Designing a nanobody against a CopG domain protein

The target is a ribbon-helix-helix protein CopG domain-containing protein from the TACK group.

Target sequence: MILVIRGVDNKKLREFKAEAKRRGLSLSQALEEAIELWLKKVEADENNAAYEREKNRLKEYYGKYAVFAYGKLLGVYETLEDVTETLKKLSQRPRHSIVVRIGIDDAARAEMEWWGGSLSKSKL

Starting nanobody, numbered sequentially along the chain: QVQLVESGGGLVRTGGSLRLSCAASGSNSNMLVVKWYRQAPGLQREWIATIFNNGKVSYASSVEGRFTGSRENEETVYLYLNNLEPEDTAVYYCEVMLQGETEDYWGQGTQVTVSS

The two are predicted to dock like this:
């Protein structure tokens, strides 16, 4: 697909092209990575907002796990294995999810990401 | 609007069984966590069971081994009451955490009466 964009800051675009070249990426490959990261950030912001809305009613589930994805609470689970099984069964993989052990983790520290079809944990 | 409907209560003899249900109606809201409680006249409300999103269940010691919770789907759960005794006589309630709501919902209750 051909995409034409106007009004992009010349310095930012030049730096972006130079970095893509240093990494051995085509401009389209670098752009696809940038788009994916931006989309993940949007999902992460929505999931963090959902966590803030829900966190108080979750307090009674101390030591259990809550999972947020698609901008909403997906559920509460007893074990991390249950969480992993649930995330693997999702029909559409989210770009970002939050897994928090209630009353033990800070949600910003226990985020999980889909990366190349695999789950990964990131720390913030 | 979302309504919770408990059903399946009734009169049974000692040693009998009942199946209670808790269903969300009038909405597509999904049940996340469902808790079952009971309250006999003059007593405090007692927690009985918690049914988690994946269908796993935690039980109070007073009912473990006799009662079984299950999740039929995202809108309906059951509580199977087996080997009932007169002490199980109570109004049974479900409290539901609905997806997309910030407060939990309670049903109106269903009466279980166990005769000697």
């Amino acid at each position: 697909m051909i995409l034409v964009i106007r009004g992009v800051d010349n310095k930012k675009l030049r730096e972006f092209k130079a970095e893509a070249k240093r990494r051995g990426l085509s401009l389209s490959q670098a752009l696809e990575e940038a788009i994916e990261l931006w989309l993940k950030k949007v999902e992460a912001d929505e999931n963090n907002a959902a966590y803030e809305r829900e966190k108080n009613r979750l307090k009674e589930y101390y030591g259990k796990y809550a999972v947020f994805a698609y901008g909403k609470l997906l559920g509460v689970y007893e074990t991390l294995e249950d969480v992993t099984e649930t995330l693997k069964k999702l029909s559409q993989r989210p770009r970002h999810s939050i897994v928090v052990r209630i009353g033990i983790d800070d949600a910003a520290r226990a985020e999980m990401e889909w990366w190349g079809g695999s789950l990964s944990k990131s720390k913030l | 609007q979302v309504q919770l409907v408990e059903s399946g209560g009734g009169l049974v003899r000692t040693g009998g069984s009942l199946r209670l249900s808790c269903a969300a109606s009038g909405s597509n809201s999904n049940m996340l966590v469902v808790k079952w409680y009971r309250q006999a006249p003059g007593l405090q409300r007692e927690w009985i069971a918690t049914i988690f999103n994946n269908g796993k269940v935690s039980y109070a010691s007073s009912v473990e081994g006799r009662f079984t919770g299950s999740r039929e789907n995202e809108e309906t759960v059951y509580l199977y009451l087996n080997n009932l005794e007169p002490e199980d006589t109570a109004v049974y309630y479900c409290e539901v955490m609905l997806q997309g709501e910030t407060e939990d919902y309670w049903g109106q209750g269903t009466q279980v009466t166990v005769s000697s």

All structures here, and all verdicts on whether a mutation helps, hurts or leaves binding alone, come from computation rather than measurement.

Round 1 tries Val33Leu + Asn53Val on the nanobody. Val33 in CDR1 rests against target Tyr61 and Val76, while Asn53 in CDR2 lies on target Gly75 and Tyr77 and hydrogen bonds to the backbone of Leu74 and Val76. Computed binding is about the same, so the starting design stays. Both replacements keep the packing, but Val53 loses the hydrogen bonds. Extra packing by nanobody Leu32, Lys35 and Phe52 may compensate.

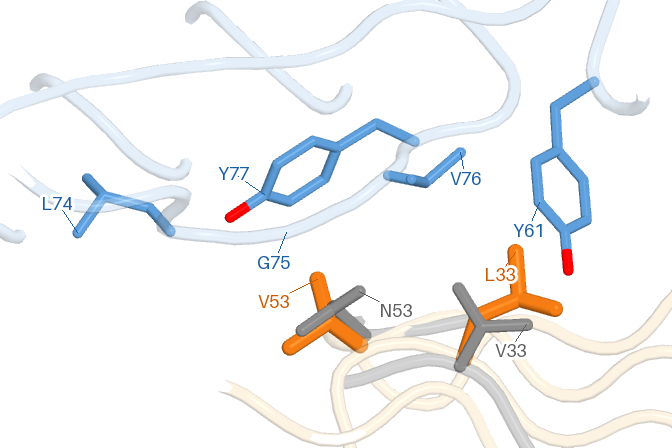
Val33Leu + Asn53Val, with old side chains in gray, new ones in orange and target Tyr61 and Leu74 to Tyr77 in blue. Each close-up shows one of several predicted models, with close polar atoms joined by dashes; the text goes by what most predictions agree on, which may be fewer bonds.

Round 2 makes Lys35Ile in CDR1, where the lysine forms a salt bridge with target Glu60. The calculation disfavors it. Isoleucine only grazes target Glu60 and Tyr61, suggesting that this position needs the reach and positive charge of lysine.

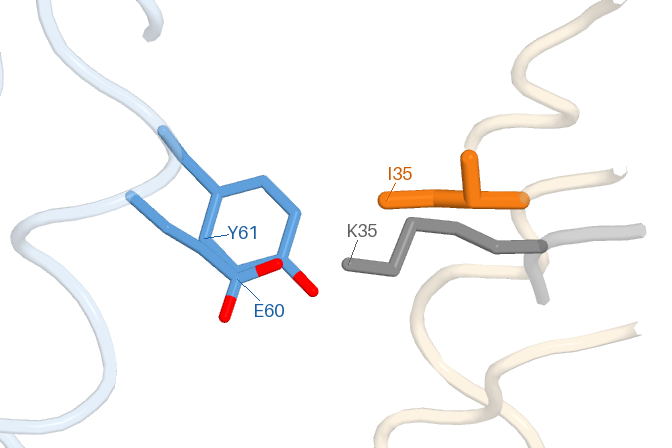
Lys35Ile beside target Glu60 and Tyr61.

Round 3 pairs Leu32Met + Lys56Tyr. Leu32 in CDR1 touches target Leu73, and Lys56 in CDR2 lies against target Asp82 in a salt bridge. Computed binding goes down. Met32 contacts target Leu73 and Gly75, while Tyr56 settles on target Glu78, which nanobody Phe52 no longer touches. The lost charge pair is a plausible cause, though neither mutation is tested alone.

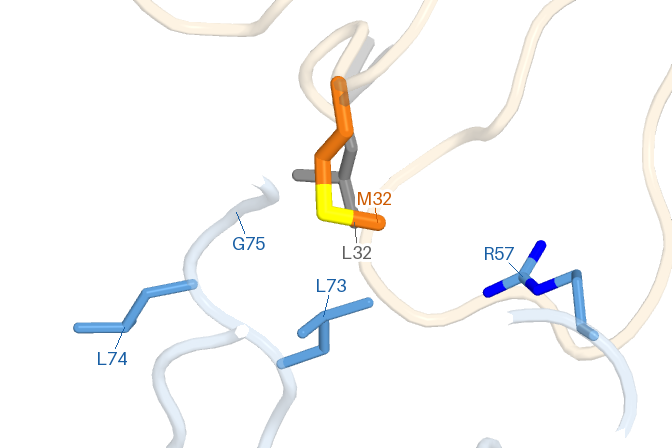
Leu32Met near target Arg57, Leu73, Leu74 and Gly75.

Round 4 moves to CDR3 with Gln99Lys + Thr102Ser. Gln99 leans on target Lys72 and hydrogen bonds to the backbone of Leu73, while Thr102 just brushes target Arg57. The pair is predicted to destabilize the complex. Ser102 remains peripheral, but Lys99 gives up the hydrogen bond and puts a positive charge beside target Lys72, which probably repels it.

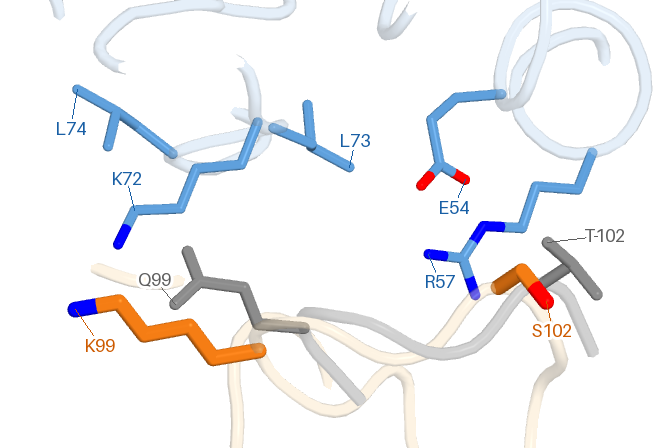
Gln99Lys + Thr102Ser with target Glu54, Arg57 and Lys72 to Leu74.

Round 5 tests Ser58Arg in CDR2, replacing a serine that hydrogen bonds to target Glu78. Computed binding goes up, and this becomes the best design so far. Arg58 lies along that glutamate and forms a salt bridge with it, and nanobody Met97 gains contact with target Val76. A long, positive side chain seems to suit the carboxylate better than a short hydroxyl does.

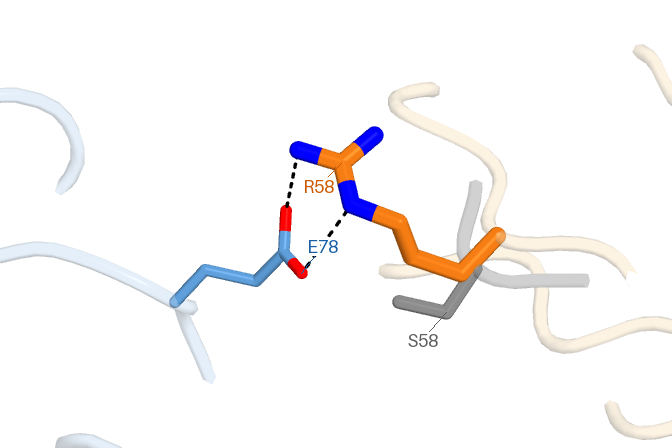
Ser58Arg next to target Glu78.

Round 6 introduces Phe52Glu in CDR2, where the ring rests on target Glu78. The calculation strongly disfavors it. The nanobody docks differently, with Glu52 against target Leu80. Losing the ring and bringing an acid toward target Glu78 probably makes the original arrangement too costly.

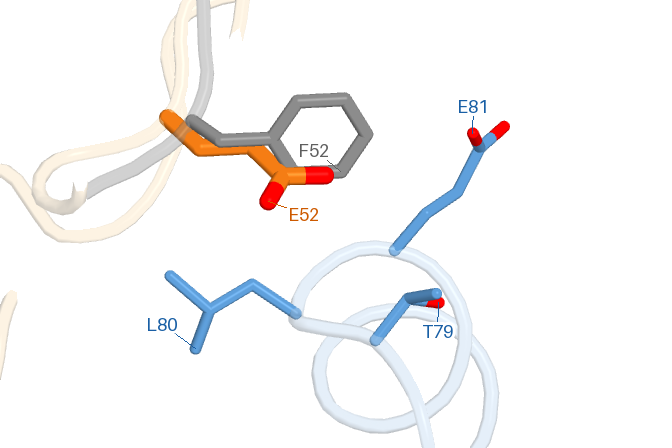
Phe52Glu near target Thr79, Leu80 and Glu81, with the old binder laid onto the new pose.

Round 7 adds Asn54Thr + Glu95Arg to the Arg58 design. Asn54 in CDR2 touches target Tyr77, and Glu95 in CDR3 sits near target Glu60. The pair is predicted to stabilize the complex, and both mutations are carried forward. Thr54 contacts target Tyr77 and Asp82, while Arg95 forms a salt bridge with Glu60. Turning repulsion into attraction is an appealing explanation, but the threonine may contribute too.

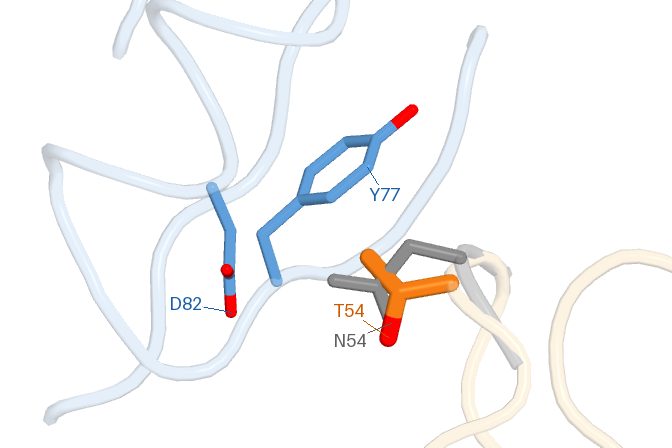
Asn54Thr with target Tyr77 and Asp82.

Round 8 tries Leu32Ser + Phe52Ala. Leu32 sits on target Leu73, and Phe52 now touches target Lys64 as well as Glu78. Computed binding drops sharply. The variant cannot be placed reliably on the target, so its contacts are unknown. Removing two hydrophobic side chains at once may leave too little surface to seat the nanobody.

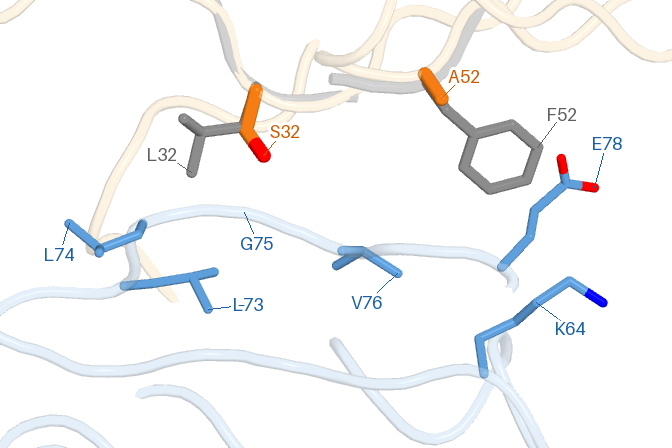
Leu32Ser + Phe52Ala laid onto the earlier design's pose, near target Lys64, Leu73 to Val76 and Glu78.

Round 9 combines Val33Ile + Asn53Ala. Val33 contacts target Tyr61 and Val76, and Asn53 still packs and hydrogen bonds along the target strand from Leu74 to Tyr77. This variant is disfavored by the calculation. Ile33 keeps the same partners, whereas Ala53 makes no lasting contact, so alanine is probably too small to engage the strand.

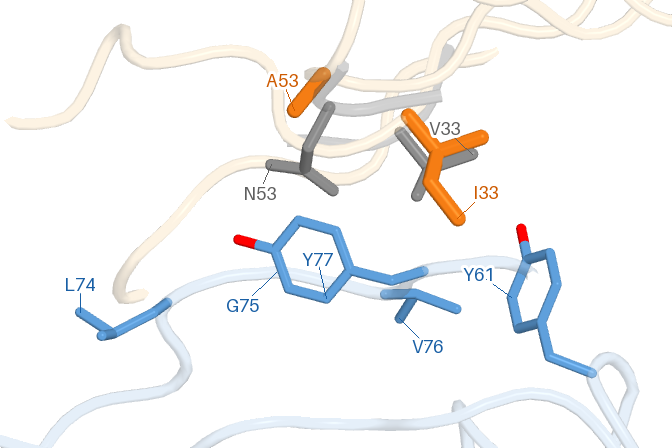
Val33Ile + Asn53Ala with target Tyr61 and Leu74 to Tyr77.

Round 10 makes Leu32Trp, again changing the residue that meets target Leu73. It is predicted to destabilize the complex severely. No dependable binding arrangement emerges, so contacts cannot explain the result, although the indole may simply be too bulky here.

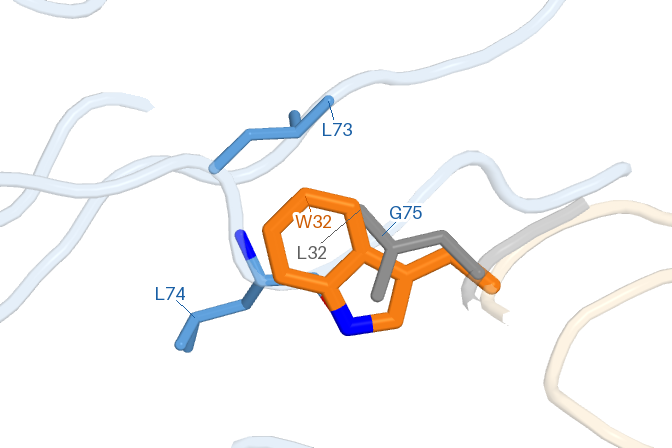
Leu32Trp beside target Leu73, Leu74 and Gly75.

Round 11 tests Asn53Thr + Asp104Asn. Asn53 hydrogen bonds to the backbone of target Leu74 and Val76, while Asp104 in CDR3 forms a salt bridge with target Arg57 and lies near Glu60. The calculation favors the pair, and both join the best design so far. Thr53 keeps the packing on target Gly75 and Tyr77 and bonds to the Val76 backbone through its hydroxyl and its own backbone. Asn104 rests on target Arg57 and hydrogen bonds to that residue's backbone and to Glu60. Nanobody Lys35 and Glu103 also gain hydrogen bonds. A neutral amide may fit between opposite charges better than an acid, but either mutation could account for the gain.

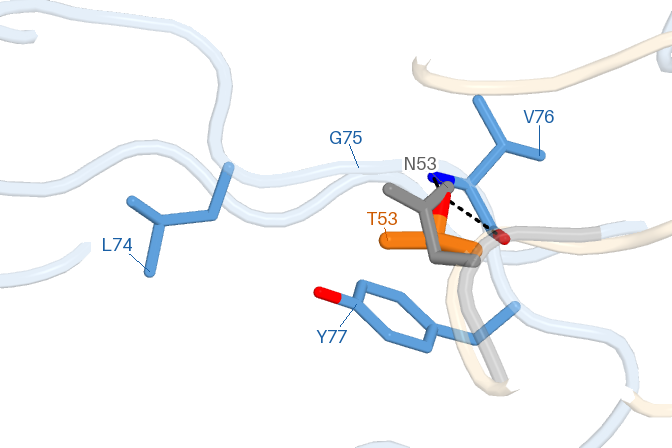
Asn53Thr along target Leu74 to Tyr77.

Round 12 introduces Glu101Ser in CDR3, at a residue whose backbone hydrogen bonds to target Arg57. Computed binding is essentially unchanged, and Glu101 stays. Serine makes the same bond, which suggests that the main chain matters more here than the side chain.

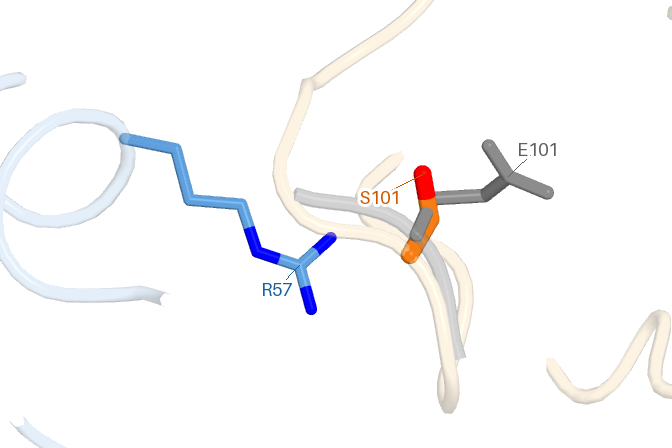
Glu101Ser next to target Arg57.

Round 13 pairs Phe52Ile + Arg95Ser. Phe52 now spans target Lys64, Tyr77 and Glu78, and Arg95 has its salt bridge with target Glu60. Computed binding goes down. Ile52 no longer reaches target Lys64, Ser95 has no stable partner, and nanobody Lys35 and Met97 lose contacts too. Both the smaller hydrophobic surface and the missing charge pair could be responsible.

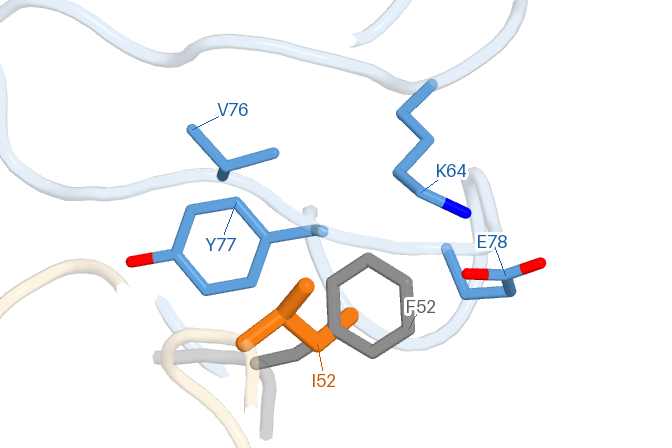
Phe52Ile among target Lys64, Val76, Tyr77 and Glu78.

Round 14 tries Arg95Met + Glu101Gly, changing the residues that pair with target Glu60 and make a backbone bond to target Arg57, respectively. The calculation disfavors the combination. Gly101 preserves the backbone bond, but Met95 hardly meets the glutamate. Length without charge appears insufficient at position 95, though glycine may also loosen the loop.

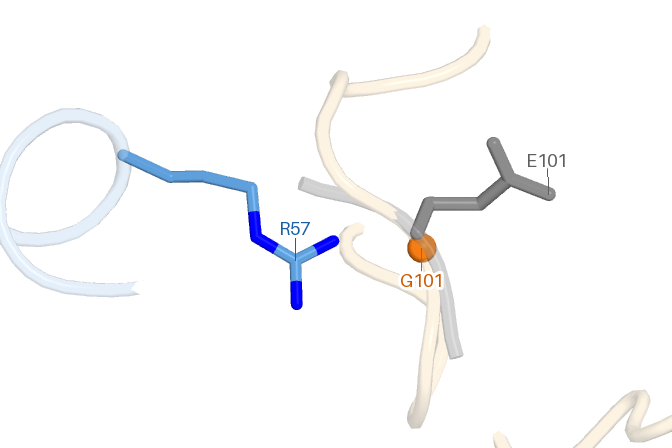
Glu101Gly next to target Arg57.

Round 15 makes Val33Phe + Gln99Arg. Val33 lies against target Tyr61 and Val76, and Gln99 bonds to the backbone of target Leu73. Computed binding falls steeply. Phe33 keeps the same partners, while Arg99 bonds to the backbone of target Leu74 and sits close to Lys72. Nanobody Lys35 loses its salt bridge and hydrogen bond with target Glu60. Charge repulsion at position 99 and crowding by the new ring are both plausible causes.

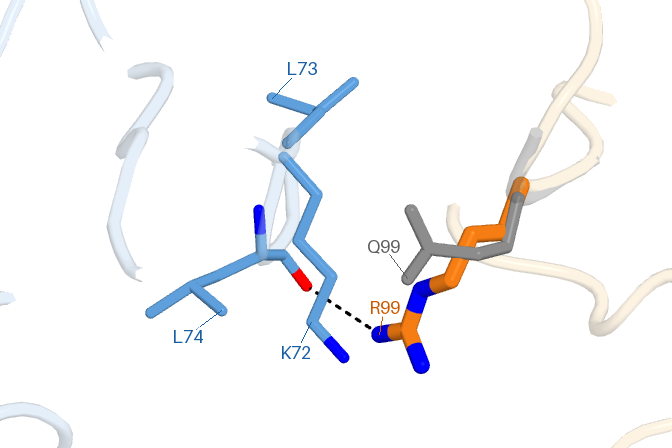
Gln99Arg with target Lys72, Leu73 and Leu74.

Round 16 combines Thr53Val + Arg58Lys. Thr53 hydrogen bonds to the backbone of target Val76, and Arg58 pairs with target Glu78. Together the mutations are predicted to destabilize the complex. Val53 still touches target Gly75 and Tyr77 but makes no hydrogen bonds, and Lys58 ends up near target Lys64 without the salt bridge. Keeping only the shape at one site and the charge at the other is apparently not enough.

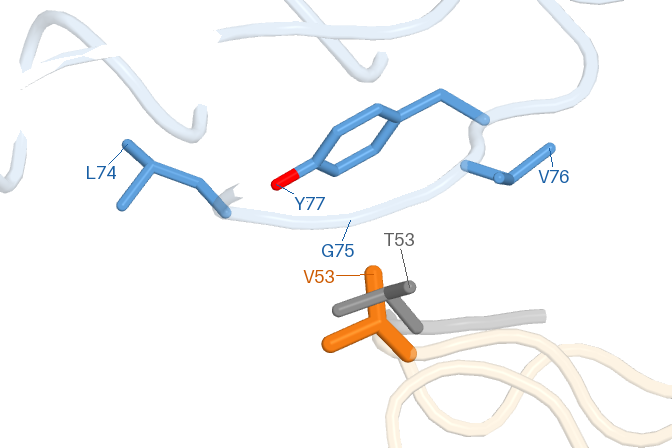
Thr53Val along target Leu74 to Tyr77.

Round 17 tests Thr53Ala + Arg95Glu. Thr53 sits along target Gly75 to Tyr77, and Arg95 bridges to target Glu60. The variant is disfavored by the calculation. Ala53 only skims the strand, and Glu95 again faces a like charge. Either could hurt, in keeping with earlier rounds at these positions.

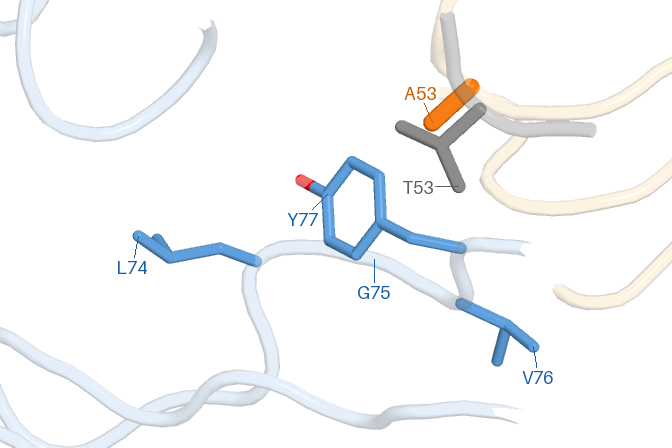
Thr53Ala beside target Leu74 to Tyr77.

Round 18 tries Phe52Lys + Asn104Gln. Phe52 contacts target Lys64, Tyr77 and Glu78, while Asn104 links target Arg57 and Glu60. A large destabilization is predicted. The nanobody shifts to another pose, in which Lys52 has no consistent contact and Gln104 hydrogen bonds to target Glu60 and Tyr61. Loss of the ring is a likely contributor, though the longer amide cannot be ruled out.

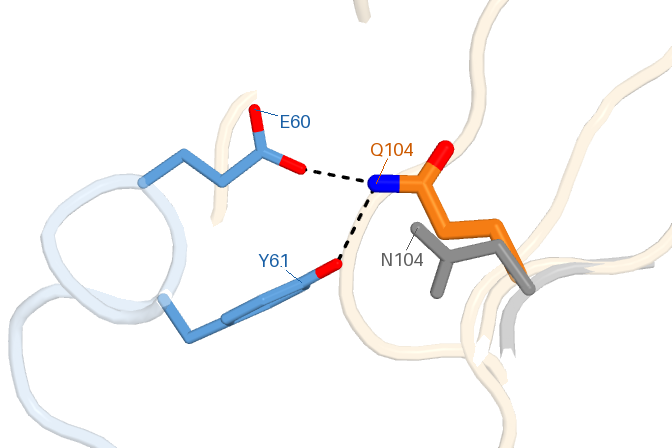
Asn104Gln near target Glu60 and Tyr61, with the old binder laid onto the new pose.

The best design overall is the one from round 11, carrying Asn53Thr + Asn54Thr + Ser58Arg + Glu95Arg + Asp104Asn. Its computed binding is far better than that of the starting nanobody, and its interface is predicted with confidence.

Final sequence: QVQLVESGGGLVRTGGSLRLSCAASGSNSNMLVVKWYRQAPGLQREWIATIFTTGKVRYASSVEGRFTGSRENEETVYLYLNNLEPEDTAVYYCRVMLQGETENYWGQGTQVTVSS

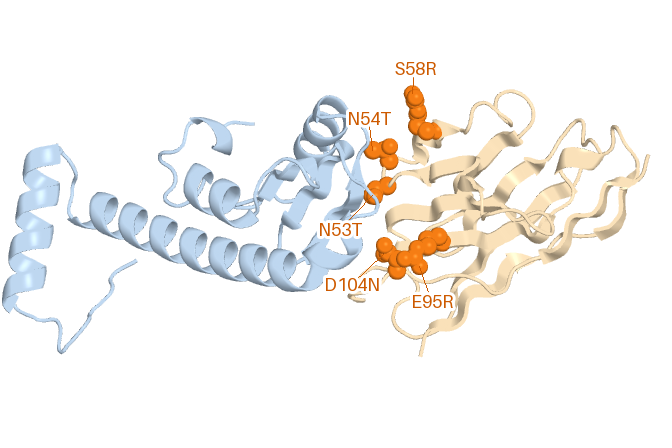
The final complex, with the target in pale blue, the nanobody in pale orange and the side chains that differ from the start as orange spheres.

The predictions favor a binder that meets this target's acidic residues with positive side chains. Nanobody Lys35 and Arg95 pair with target Glu60, Arg58 with target Glu78, and Lys56 with target Glu78 and Asp82. Among the retained mutations, only Ser58Arg is favored in a test of its own, since the others arrive in pairs.

Along the target strand from Leu73 to Tyr77, the predictions favor close packing combined with hydrogen bonds to the backbone. On the nanobody, that means modest hydrophobic side chains at Leu32, Val33 and Met97, an aromatic ring at Phe52, threonines at 53 and 54, and a neutral Gln99. Between target Arg57 and Glu60, the favored design has the uncharged Asn104. The backbones of nanobody Leu98, Glu101 and Glu103 also hold that arginine, and position 101 tolerates serine.

The calculations argue against nanobody acids facing target Glu60 or Glu78, a positive residue at position 99 beside target Lys72, and loss of the positive charge at 35 or 95. They also disfavor tryptophan at 32, both variants with alanine at 53, and every tested variant that gives up Phe52.